# Designing a minibinder against Gp507: a mutation-by-mutation account

Gp507 offers a binder two kinds of surface side by side. One is a greasy, partly aromatic groove between helices, built from isoleucine, valine, leucine, phenylalanine and tyrosine. The other is a rim crowded with arginine and lysine. A good partner has to fill the first with nonpolar side chains of the right size and answer the second with negative charge, without letting either chemistry stray into the other's territory.

All structures and outcomes below were computed, with the effects judged from predicted models of the interface, not measured. Whether any of these designs really binds is unknown.

Target, Gp507 (possibly one domain of it): MATWVYIERIKKQPFFTLSDFNIINYHEIVENVIEFNKGIDELSDYPSMKEARRYFRRLAGETKEEFYERVLIELPARKARYEKYKEVLDIKGEEYNYLKNSENYEEIFFVKRQYELEDMLKECFREEFKENNNYPILLDEYKLEQFNFIADKEFEYDEEYLYKLHVC

Starting binder, a 63-residue minibinder: PPTSIREFLIEVIEILIAMLEDFQPDYDDDDDDDDDDAAIAALAAKKDGMLKQLYEILAKLRS

Here is the predicted structure of the unmutated complex.
């Protein structure tokens, strides 16, 4: 299990709110959708009825035989669309990494296996982590000063940036 | 190519929505003896939950 404490910041954008920054964990969202759709590319050309029902909805008035015949016809196109979406998302992942490494996005603090620090931060920000389902939390100026006190740091708050604290 | 992180996120969310909308589990239970109906209904509910979340994010990014 990885145990990390880090702070990242992103320069504020005209169209990008504090809420958007907090709720968009790019990798988690993409992984969840891919995992949910996983299996279409592993499906045989002649899937079982159970497998077909996972990916295809039987139409009103359609018999089981008619449904299965339609599945066999549509499956190659469905697989092709899934593979295309994955290909595009891989490119987007590369673009995300580029944006993350730009002058608008930086990691200002990172430590591994600092268990006492982790425990102190989890207690200090207990309500914030609880409200955010243990996802990374946003630090306003006051919360960054709380972090500084606990971690013995002197990071200055810059109003041009949004700050996000990760305690993993 | 996107010109901002906001525009980038909109593009990604639209792709994810398209992937989920292609996923059409058969929750119609007009067959009277299929043991899988509860599992398929759970998949449909999970899809609907994920779509709701993605549309909410998309609305915020576009506002």
């Amino acid at each position: 299990m990885a145990t990390w404490v880090y702070i990242e910041r992103i320069k504020k954008q005209p169209f990008f709110t504090l809420s958007d920054f907090n709720i968009i964990n790019y990798h988690e969202i993409v992984e969840n959708v891919i995992e949910f759709n996983k299996g279409i590319d592993e499906l045989s050309d002649y899937p079982s009825m159970k497998e077909a029902r996972r990916y295809f909805r039987r139409l009103a008035g359609e018999t089981k035989e008619e449904f299965y015949e339609r599945v066999l016809i549509e499956l190659p196109a469905r697989k092709a669309r899934y593979e295309k979406y994955k290909e595009v998302l891989d490119i987007k992942g590369e673009e995300y990494n580029y944006l993350k490494n730009s002058e608008n996005y930086e990691e200002i603090f990172f430590v591994k296996r600092q268990y006492e620090l982790e425990d102190m931060l989890k207690e200090c920000f207990r309500e914030e982590f609880k409200e955010n389902n243990n996802y990374p939390i946003l630090l306003d100026e006051y919360k960054l000063e709380q972090f500084n006190f606990i971690a013995d740091k002197e990071f200055e708050y810059d109003e041009e940036y949004l700050y996000k604290l990760h305690v993993c | 190519p996107p010109t901002s992180i906001r525009e980038f996120l909109i593009e990604v969310i639209e792709i994810l929505i398209a992937m989920l909308e292609d996923f059409q589990p058969d929750y119609d239970d007009d067959d009277d003896d299929d043991d899988d109906d509860a599992a398929i209904a759970a998949l449909a509910a999970k899809k609907d939950g994920m779509l709701k979340q993605l549309y909410e994010i998309l609305a915020k990014l576009r506002s």

The starting binder was the first baseline. Its first helix filled the groove: Val12 lay against the target's Tyr26 and Lys92, Ile15 against Tyr85, Val88 and Leu89, and Leu16 and Leu20 near Val33. An acidic loop followed, facing the target's Arg53, Arg57 and Arg58. The second helix added Leu43 and Met50, both against Phe36. Each mutant was compared with the baseline of its moment.

## 1. Leu9Val, Ala18Gly and Phe23Glu

In the baseline, Leu9 and Ala18 on the first helix touched the target's Ile24 and Tyr85. Phe23, just after that helix, packed against Phe36, Arg54 and Tyr55. The triple mutant showed poorer predicted binding, so the baseline stayed. The model gave no reliable placement of the binder, so new contacts could not be read. One plausible factor was the charged Glu23 beside the aromatic Phe36, but the mutations were not separated.

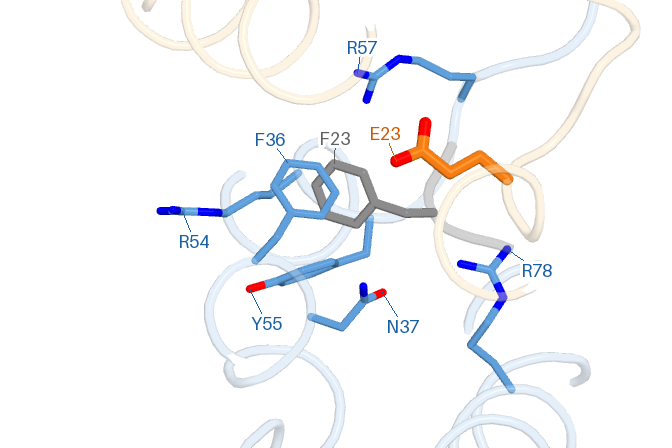
Phe23Glu, with the old side chain in gray, the new one in orange and target residues Phe36, Asn37, Arg54, Tyr55, Arg57 and Arg78 in blue. Each close-up shows one of several predicted models, with close polar atoms joined by dashes; the description keeps to bonds found in a majority of the models.

## 2. Val12Glu

Val12 sat mid-helix, facing the target's Tyr26 and Lys92. What was modeled here was a single mutation, Val12Glu, and it appeared to impair predicted binding. The baseline was kept. No trustworthy pose emerged. Glutamate might have paired with Lys92, but it probably gave up the nonpolar packing that valine offered Tyr26.

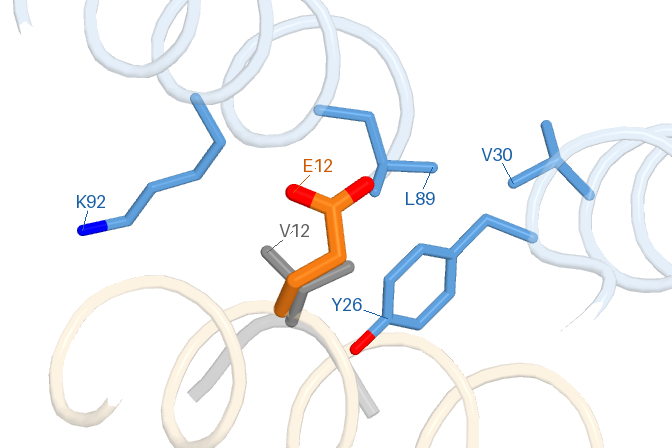
Val12Glu beside the target's Tyr26, Val30, Leu89 and Lys92.

## 3. Leu9Val, Ile15Val and Leu43Ser

Leu9 touched the target's Ile24, Ile15 filled a pocket of Tyr85, Val88 and Leu89, and Leu43 on the second helix lay on Phe36 and Arg54. Together, these mutations were predicted to disfavor complex formation, and the baseline stood. Again the binder could not be placed with confidence. All three changes removed nonpolar bulk, and Leu43Ser also brought in polarity, which likely weakened the greasy core. Their separate shares are unknown.

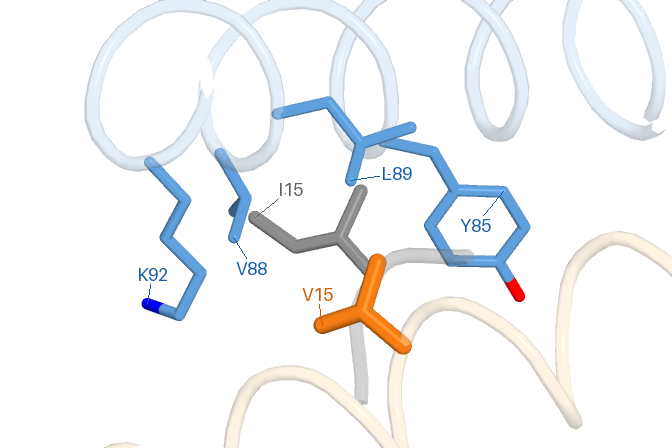
Ile15Val beside the target's Tyr85, Val88, Leu89 and Lys92.

## 4. Glu11Met, Leu20Phe and Leu61Gln

Glu11 formed a salt bridge with the target's Lys92. Leu20 packed on Val33 and Phe36, and Leu61, near the binder's end, rested on Asp20. This mutant showed poorer predicted binding and was not carried forward. Its pose was too uncertain to reveal replacement contacts. Methionine cannot form the salt bridge with Lys92, which may have contributed, although the larger Phe20 could equally have been at fault.

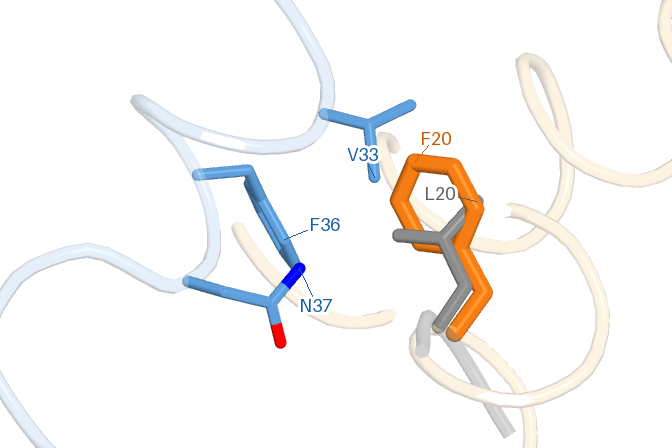
Leu20Phe, with the variant laid onto the earlier design's pose, near the target's Val33, Phe36 and Asn37.

## 5. Arg6Val, Gln24Met and Asp26Leu

Arg6 hydrogen-bonded to the backbone of the target's Phe15. Gln24 was held by backbone-to-backbone hydrogen bonds with Tyr55, Phe56 and Arg57. Asp26 was the loop's anchor, with a salt bridge to Arg53, backbone hydrogen bonds to the same residue and a side-chain bond to the backbone of Arg58. The modeled combination appeared to impair binding, leaving the baseline in place. None of the three new residues kept a steady contact with the target, and the binder's Tyr27 lost its hydrogen bond to Arg57. Leucine's lack of charge at position 26 probably mattered, since it cannot pair with Arg53.

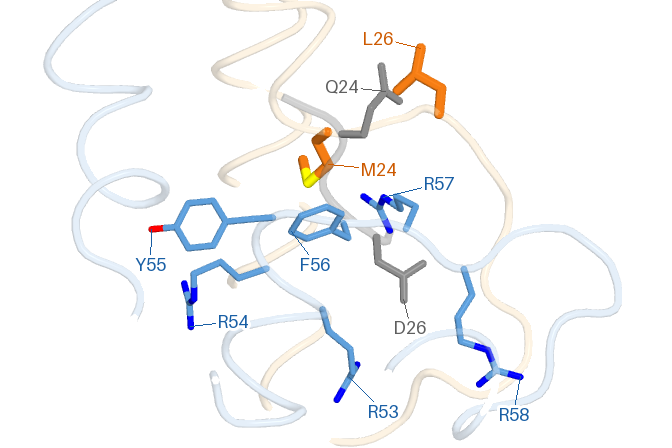
Gln24Met and Asp26Leu near the target's Arg53, Arg54, Tyr55, Phe56, Arg57 and Arg58.

## 6. Ile15Val, Pro25Tyr and Asp26Glu

Ile15 and Asp26 held the contacts already described, while Pro25 made only marginal contact with the target's arginines and Phe56. The combination was predicted to disfavor complex formation, so the baseline remained. Val15 still reached Tyr85 and Leu89 but lost Val88. Tyr25 now lay on Arg54, yet Glu26 touched only Arg57 and no longer engaged Arg53. Glutamate carries the same charge as aspartate but is longer, so size as well as charge may matter at position 26.

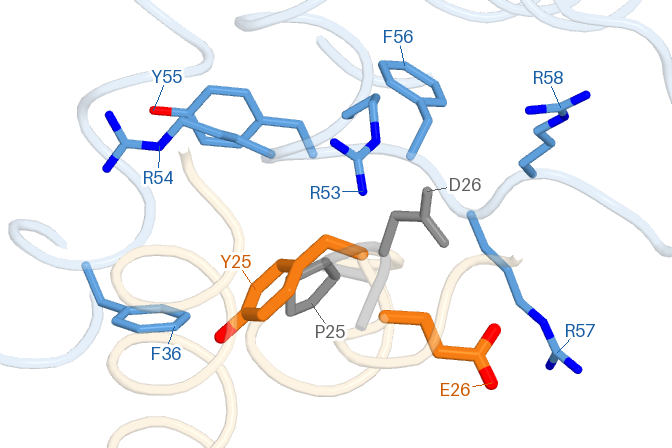
Pro25Tyr and Asp26Glu near the target's Phe36, Arg53, Arg54, Tyr55, Phe56, Arg57 and Arg58.

## 7. Gln24Asn and Lys60Gln

Gln24 contributed its backbone bonds to the target's Tyr55, Phe56 and Arg57. Lys60, late in the second helix, only grazed Ser19 and Asp20. The double mutant showed essentially unchanged predicted binding, and the baseline was retained. Asn24 kept the backbone pairing with Tyr55 and Arg57 and added a hydrogen bond to Arg57, while Gln60 was as peripheral as the lysine. Elsewhere, Asp34 lost its salt bridge with Arg53. A small polar side chain seemed tolerable at position 24, perhaps because the backbone did much of the work there.

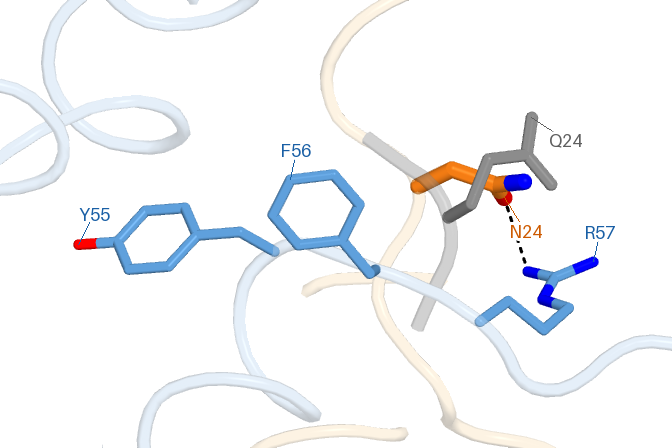
Gln24Asn beside the target's Tyr55, Phe56 and Arg57.

## 8. Glu11Arg

This mutation reversed the charge of the residue paired with the target's Lys92. Modeled alone, Glu11Arg appeared to impair binding, and the baseline was unchanged. Arg11 held no steady contact with the target. The likely reason is simple: two positive side chains repel, so arginine could not replace the salt bridge.

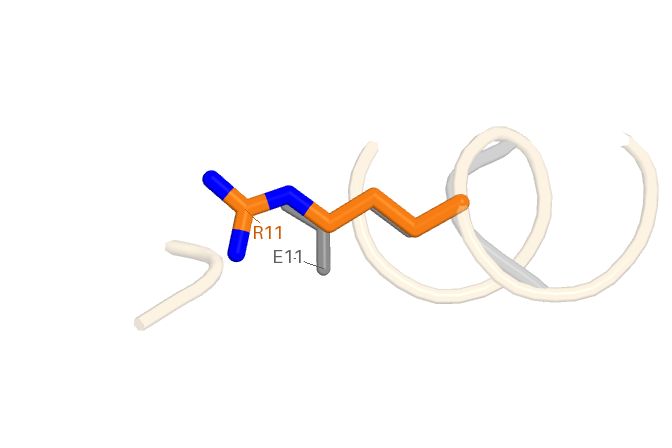
Glu11Arg, with the old binder laid onto the new pose; no target residue is close enough to be drawn.

## 9. Asp30Lys

Asp30 belonged to the acidic loop but came only marginally near the target's Arg58. Its replacement by lysine was predicted to leave complex formation about as it was, and the baseline was kept. Lys30 had no steady contact either. This aspartate probably contributed little of its own, as other loop acids faced the arginines more directly.

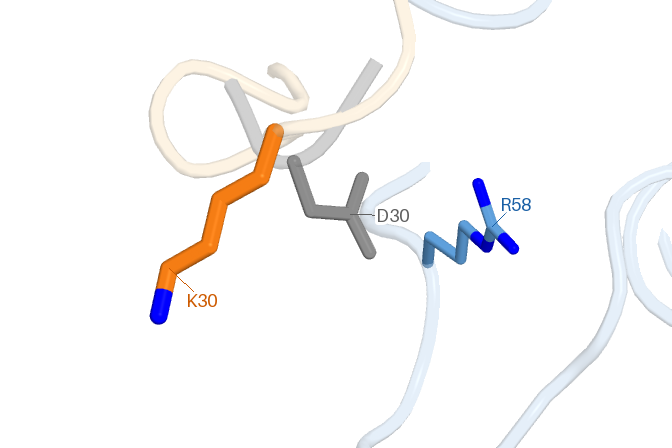
Asp30Lys beside the target's Arg58.

## 10. Leu20Tyr, Asp34Tyr and Asp36Leu

Leu20 packed on the target's Val33 and Phe36. Asp34 and Asp36 formed salt bridges with Arg53 and Lys50. The triple mutant showed poorer predicted binding, so it was set aside. No dependable pose was available to show what the new side chains did. Removing two negative charges from a basic rim offers a reasonable explanation, but the bulkier, more polar Tyr20 could also have hurt.

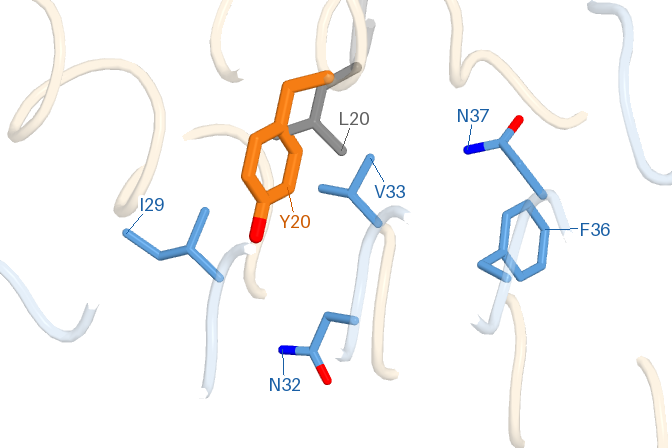
Leu20Tyr beside the target's Ile29, Asn32, Val33, Phe36 and Asn37.

## 11. Met19Ser, Asp26Asn and Ile40Gly

Met19 reached the target's Val33, Tyr82, Tyr85 and Leu89. Asp26 anchored the loop to Arg53 and Arg58, and Ile40 packed on Arg53. What was modeled was all three mutations at once, and they appeared to impair binding; the baseline held. The binder's placement was again unreliable. The mutant had lost nonpolar bulk at two positions and a negative charge at the third, any of which could have weakened the interface.

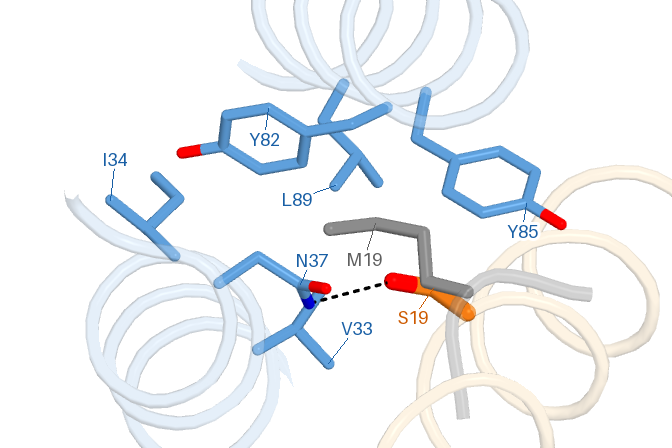
Met19Ser beside the target's Val33, Ile34, Asn37, Tyr82, Tyr85 and Leu89.

## 12. Thr3Pro and Lys46Glu

Thr3, ahead of the first helix, had no steady contact with the target. Lys46, on the second helix, lay against Phe36. This pair was predicted to favor complex formation, and the double mutant became the new baseline. Pro3 only grazed Leu99, and Glu46 still packed on Phe36. The contacts do not explain the gain. A negative charge may suit the generally basic surroundings, but no new salt bridge appeared, and the two mutations were not tested apart.

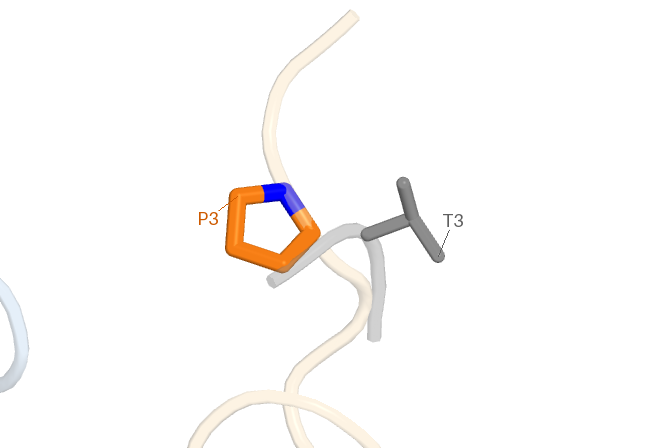
Thr3Pro; no target residue is close enough to be drawn.

## 13. Glu7Ser, Phe8Val and Glu11Asp

In the new baseline, Glu7 had no steady contact. Phe8 packed on the target's Tyr26, Lys92, Glu95, Tyr96 and Leu99, and Glu11 kept its salt bridge with Lys92. The triple mutant showed better predicted binding and became the baseline. Val8 still touched Lys92, Glu95 and Tyr96, and Asp11 preserved the salt bridge. The binder's Ile5 and Leu9 both gained contact with Tyr96. The smaller valine may have made room for these neighbors, though credit cannot be divided among the three mutations.

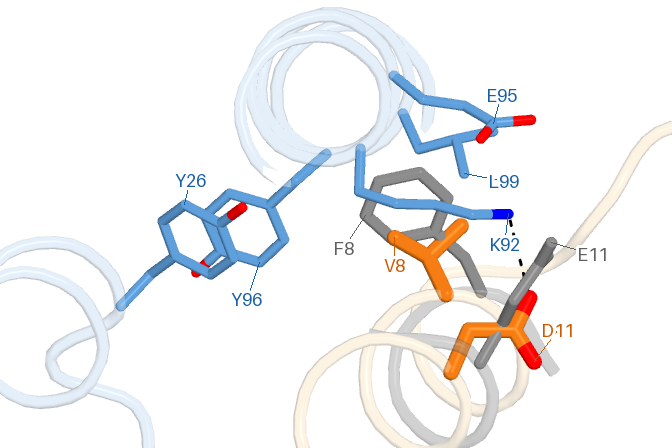
Phe8Val and Glu11Asp near the target's Tyr26, Lys92, Glu95, Tyr96 and Leu99.

## 14. Ser4Thr

Ser4, at the binder's start, made only fleeting contact with the target's Leu99 and Glu103. Modeled alone, Ser4Thr appeared to leave predicted binding roughly unaffected, so the baseline did not change. Thr4 still brushed Leu99 but not Glu103, while the binder's Tyr27 gained a hydrogen bond to Arg57. An added methyl group at this edge probably had little to pack against.

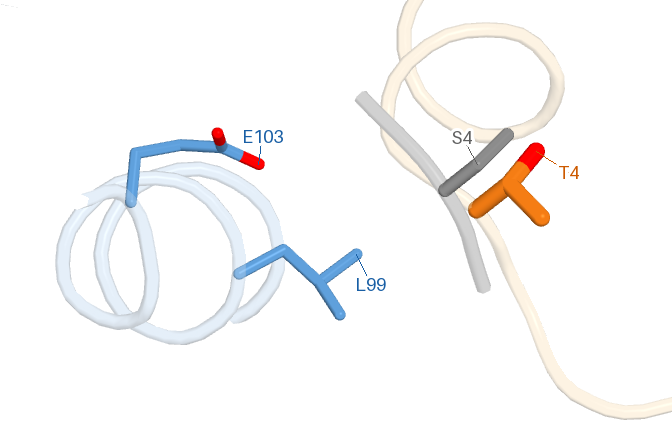
Ser4Thr beside the target's Leu99 and Glu103.

## 15. Val12Ala, Ile15Lys and Gln24Tyr

Val12 now packed on the target's Tyr26, Leu89 and Lys92. Ile15 filled the pocket of Tyr85, Val88 and Leu89, and Gln24 combined its backbone bonds with packing on Phe56. Together, the mutations were predicted to disfavor complex formation strongly, and the baseline stayed. No credible pose resulted. Placing a positive charge at position 15, against a largely nonpolar pocket, was probably costly, but the other two changes may have added to the damage.

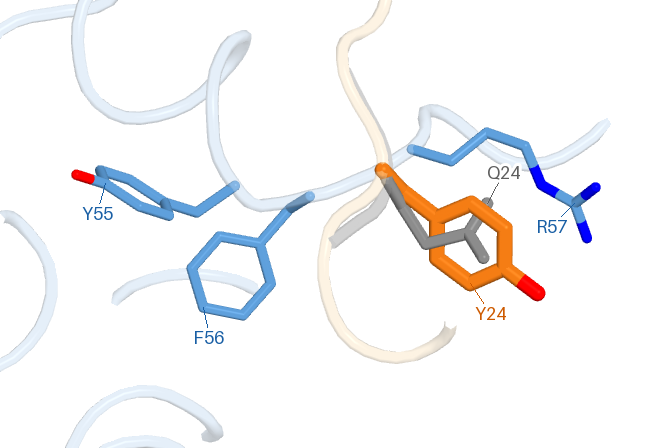
Gln24Tyr beside the target's Tyr55, Phe56 and Arg57.

## 16. Arg6Tyr, Leu16Val and Asp34Asn

Arg6 bonded to the backbone of the target's Phe15 and paired with Asp20. Leu16 packed on Ile29, Val30, Val33 and Leu89, and Asp34 formed a salt bridge with Arg53. This mutant showed much poorer predicted binding and was dropped. The binder shifted on the target. Tyr6 packed on Phe16 instead, Val16 kept only Val33, and Asn34 had no steady contact. Lost nonpolar bulk and lost charge pairs are both likely contributors, but the combination cannot rank them.

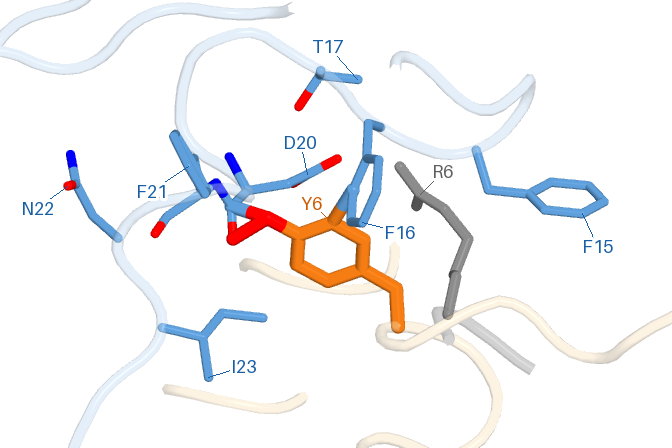
Arg6Tyr near the target's Phe15, Phe16, Thr17, Asp20, Phe21, Asn22 and Ile23.

## 17. Ile15Ala and Asp36Glu

Ile15 still occupied its pocket, and Asp36 packed on the target's Lys50. The modeled pair appeared to impair binding severely, so the baseline survived. Ala15 scarcely reached Tyr85, Val88 and Leu89. Glu36 kept its contact with Lys50 and gained a salt bridge with Arg54, and Asp28 gained one with Arg57. Those new charge pairs evidently did not compensate, and the likeliest reason is the bulk missing at position 15.

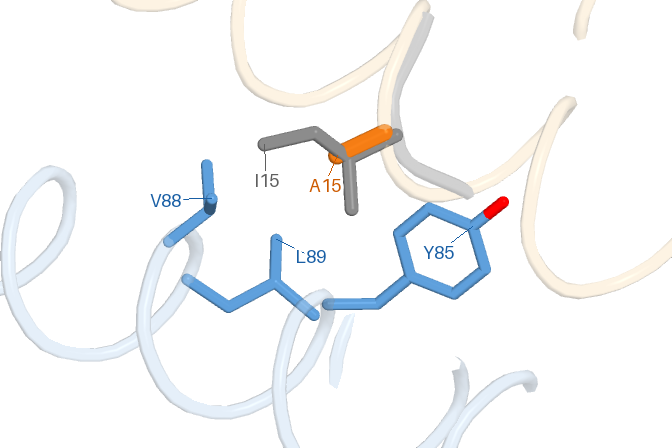
Ile15Ala beside the target's Tyr85, Val88 and Leu89.

## 18. Phe23Val

Phe23 packed on the target's Phe36 and Tyr55 at the end of the first helix. Phe23Val alone was predicted to favor complex formation, and it became the baseline. Val23 kept both contacts and added Asn37, while the binder's Met19 also reached Asn37 and Ile40 reached Arg54. Some contacts with Arg57, Arg78 and Arg53 were lost elsewhere. A smaller nonpolar side chain probably fitted this spot better than the bulky ring.

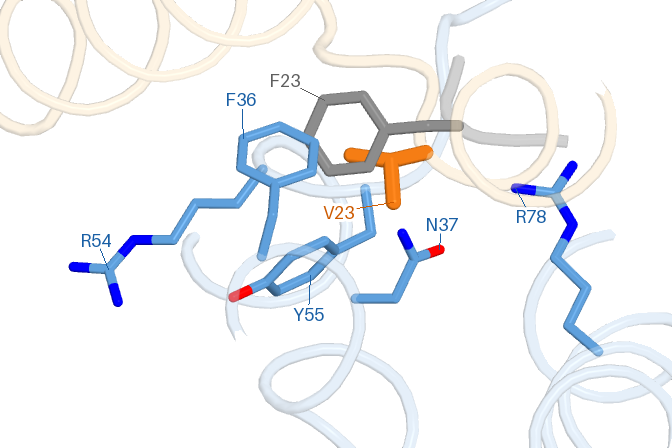
Phe23Val beside the target's Phe36, Asn37, Arg54, Tyr55 and Arg78.

## The best design

The last mutant was the best overall, with a large predicted improvement over the starting binder. It carried Thr3Pro, Glu7Ser, Phe8Val, Glu11Asp, Phe23Val and Lys46Glu.

Final binder: PPPSIRSVLIDVIEILIAMLEDVQPDYDDDDDDDDDDAAIAALAAEKDGMLKQLYEILAKLRS

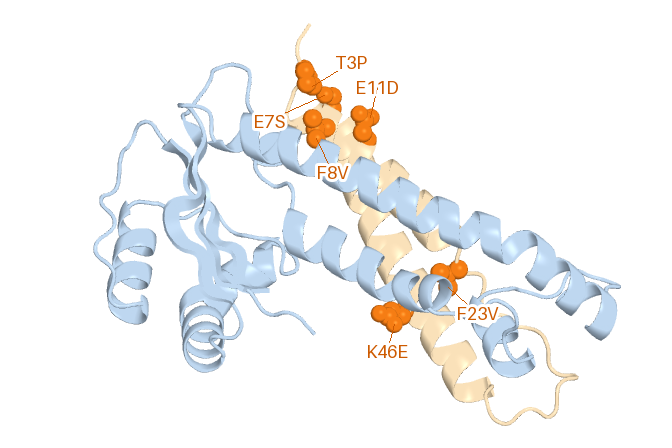
The whole final complex, with the target in pale blue, the binder in pale orange and the side chains that differ from the start as orange spheres.

## What this target wants from a binder

The predictions favor a first helix with a well-filled nonpolar face. Position 15 is the clearest case: it seems to want isoleucine, since every combination that put valine, alanine or lysine there fared worse. Position 12 wants a nonpolar side chain; glutamate failed there on its own. Leucine at 16 and 20 and methionine at 19 are best kept, though their replacements were tested only in company. Bigger is not always better: valine served well at 23, and at 8 as part of a successful set.

Around the groove, the predictions favor acids that meet the target's basic residues. Position 11 should be negative to pair with Lys92: arginine there was harmful on its own, while aspartate came with a gain. Aspartate at 26 appears to be the loop's key anchor to Arg53, and leucine, glutamate and asparagine all appeared in losing combinations. Acids at 34 and 36 also look useful, with less certainty. Not every acid counts, however, as Asp30 could become lysine at little predicted cost.

Position 24 tolerated asparagine, while methionine and tyrosine appeared only in weaker combinations. On the second helix, Leu43 and Ile40 are worth keeping as nonpolar contacts, and glutamate at 46 is a reasonable choice whose benefit was never isolated. Above all, the predictions advise against placing charge in the greasy groove, shaving its central side chains or setting positive charge against Lys92.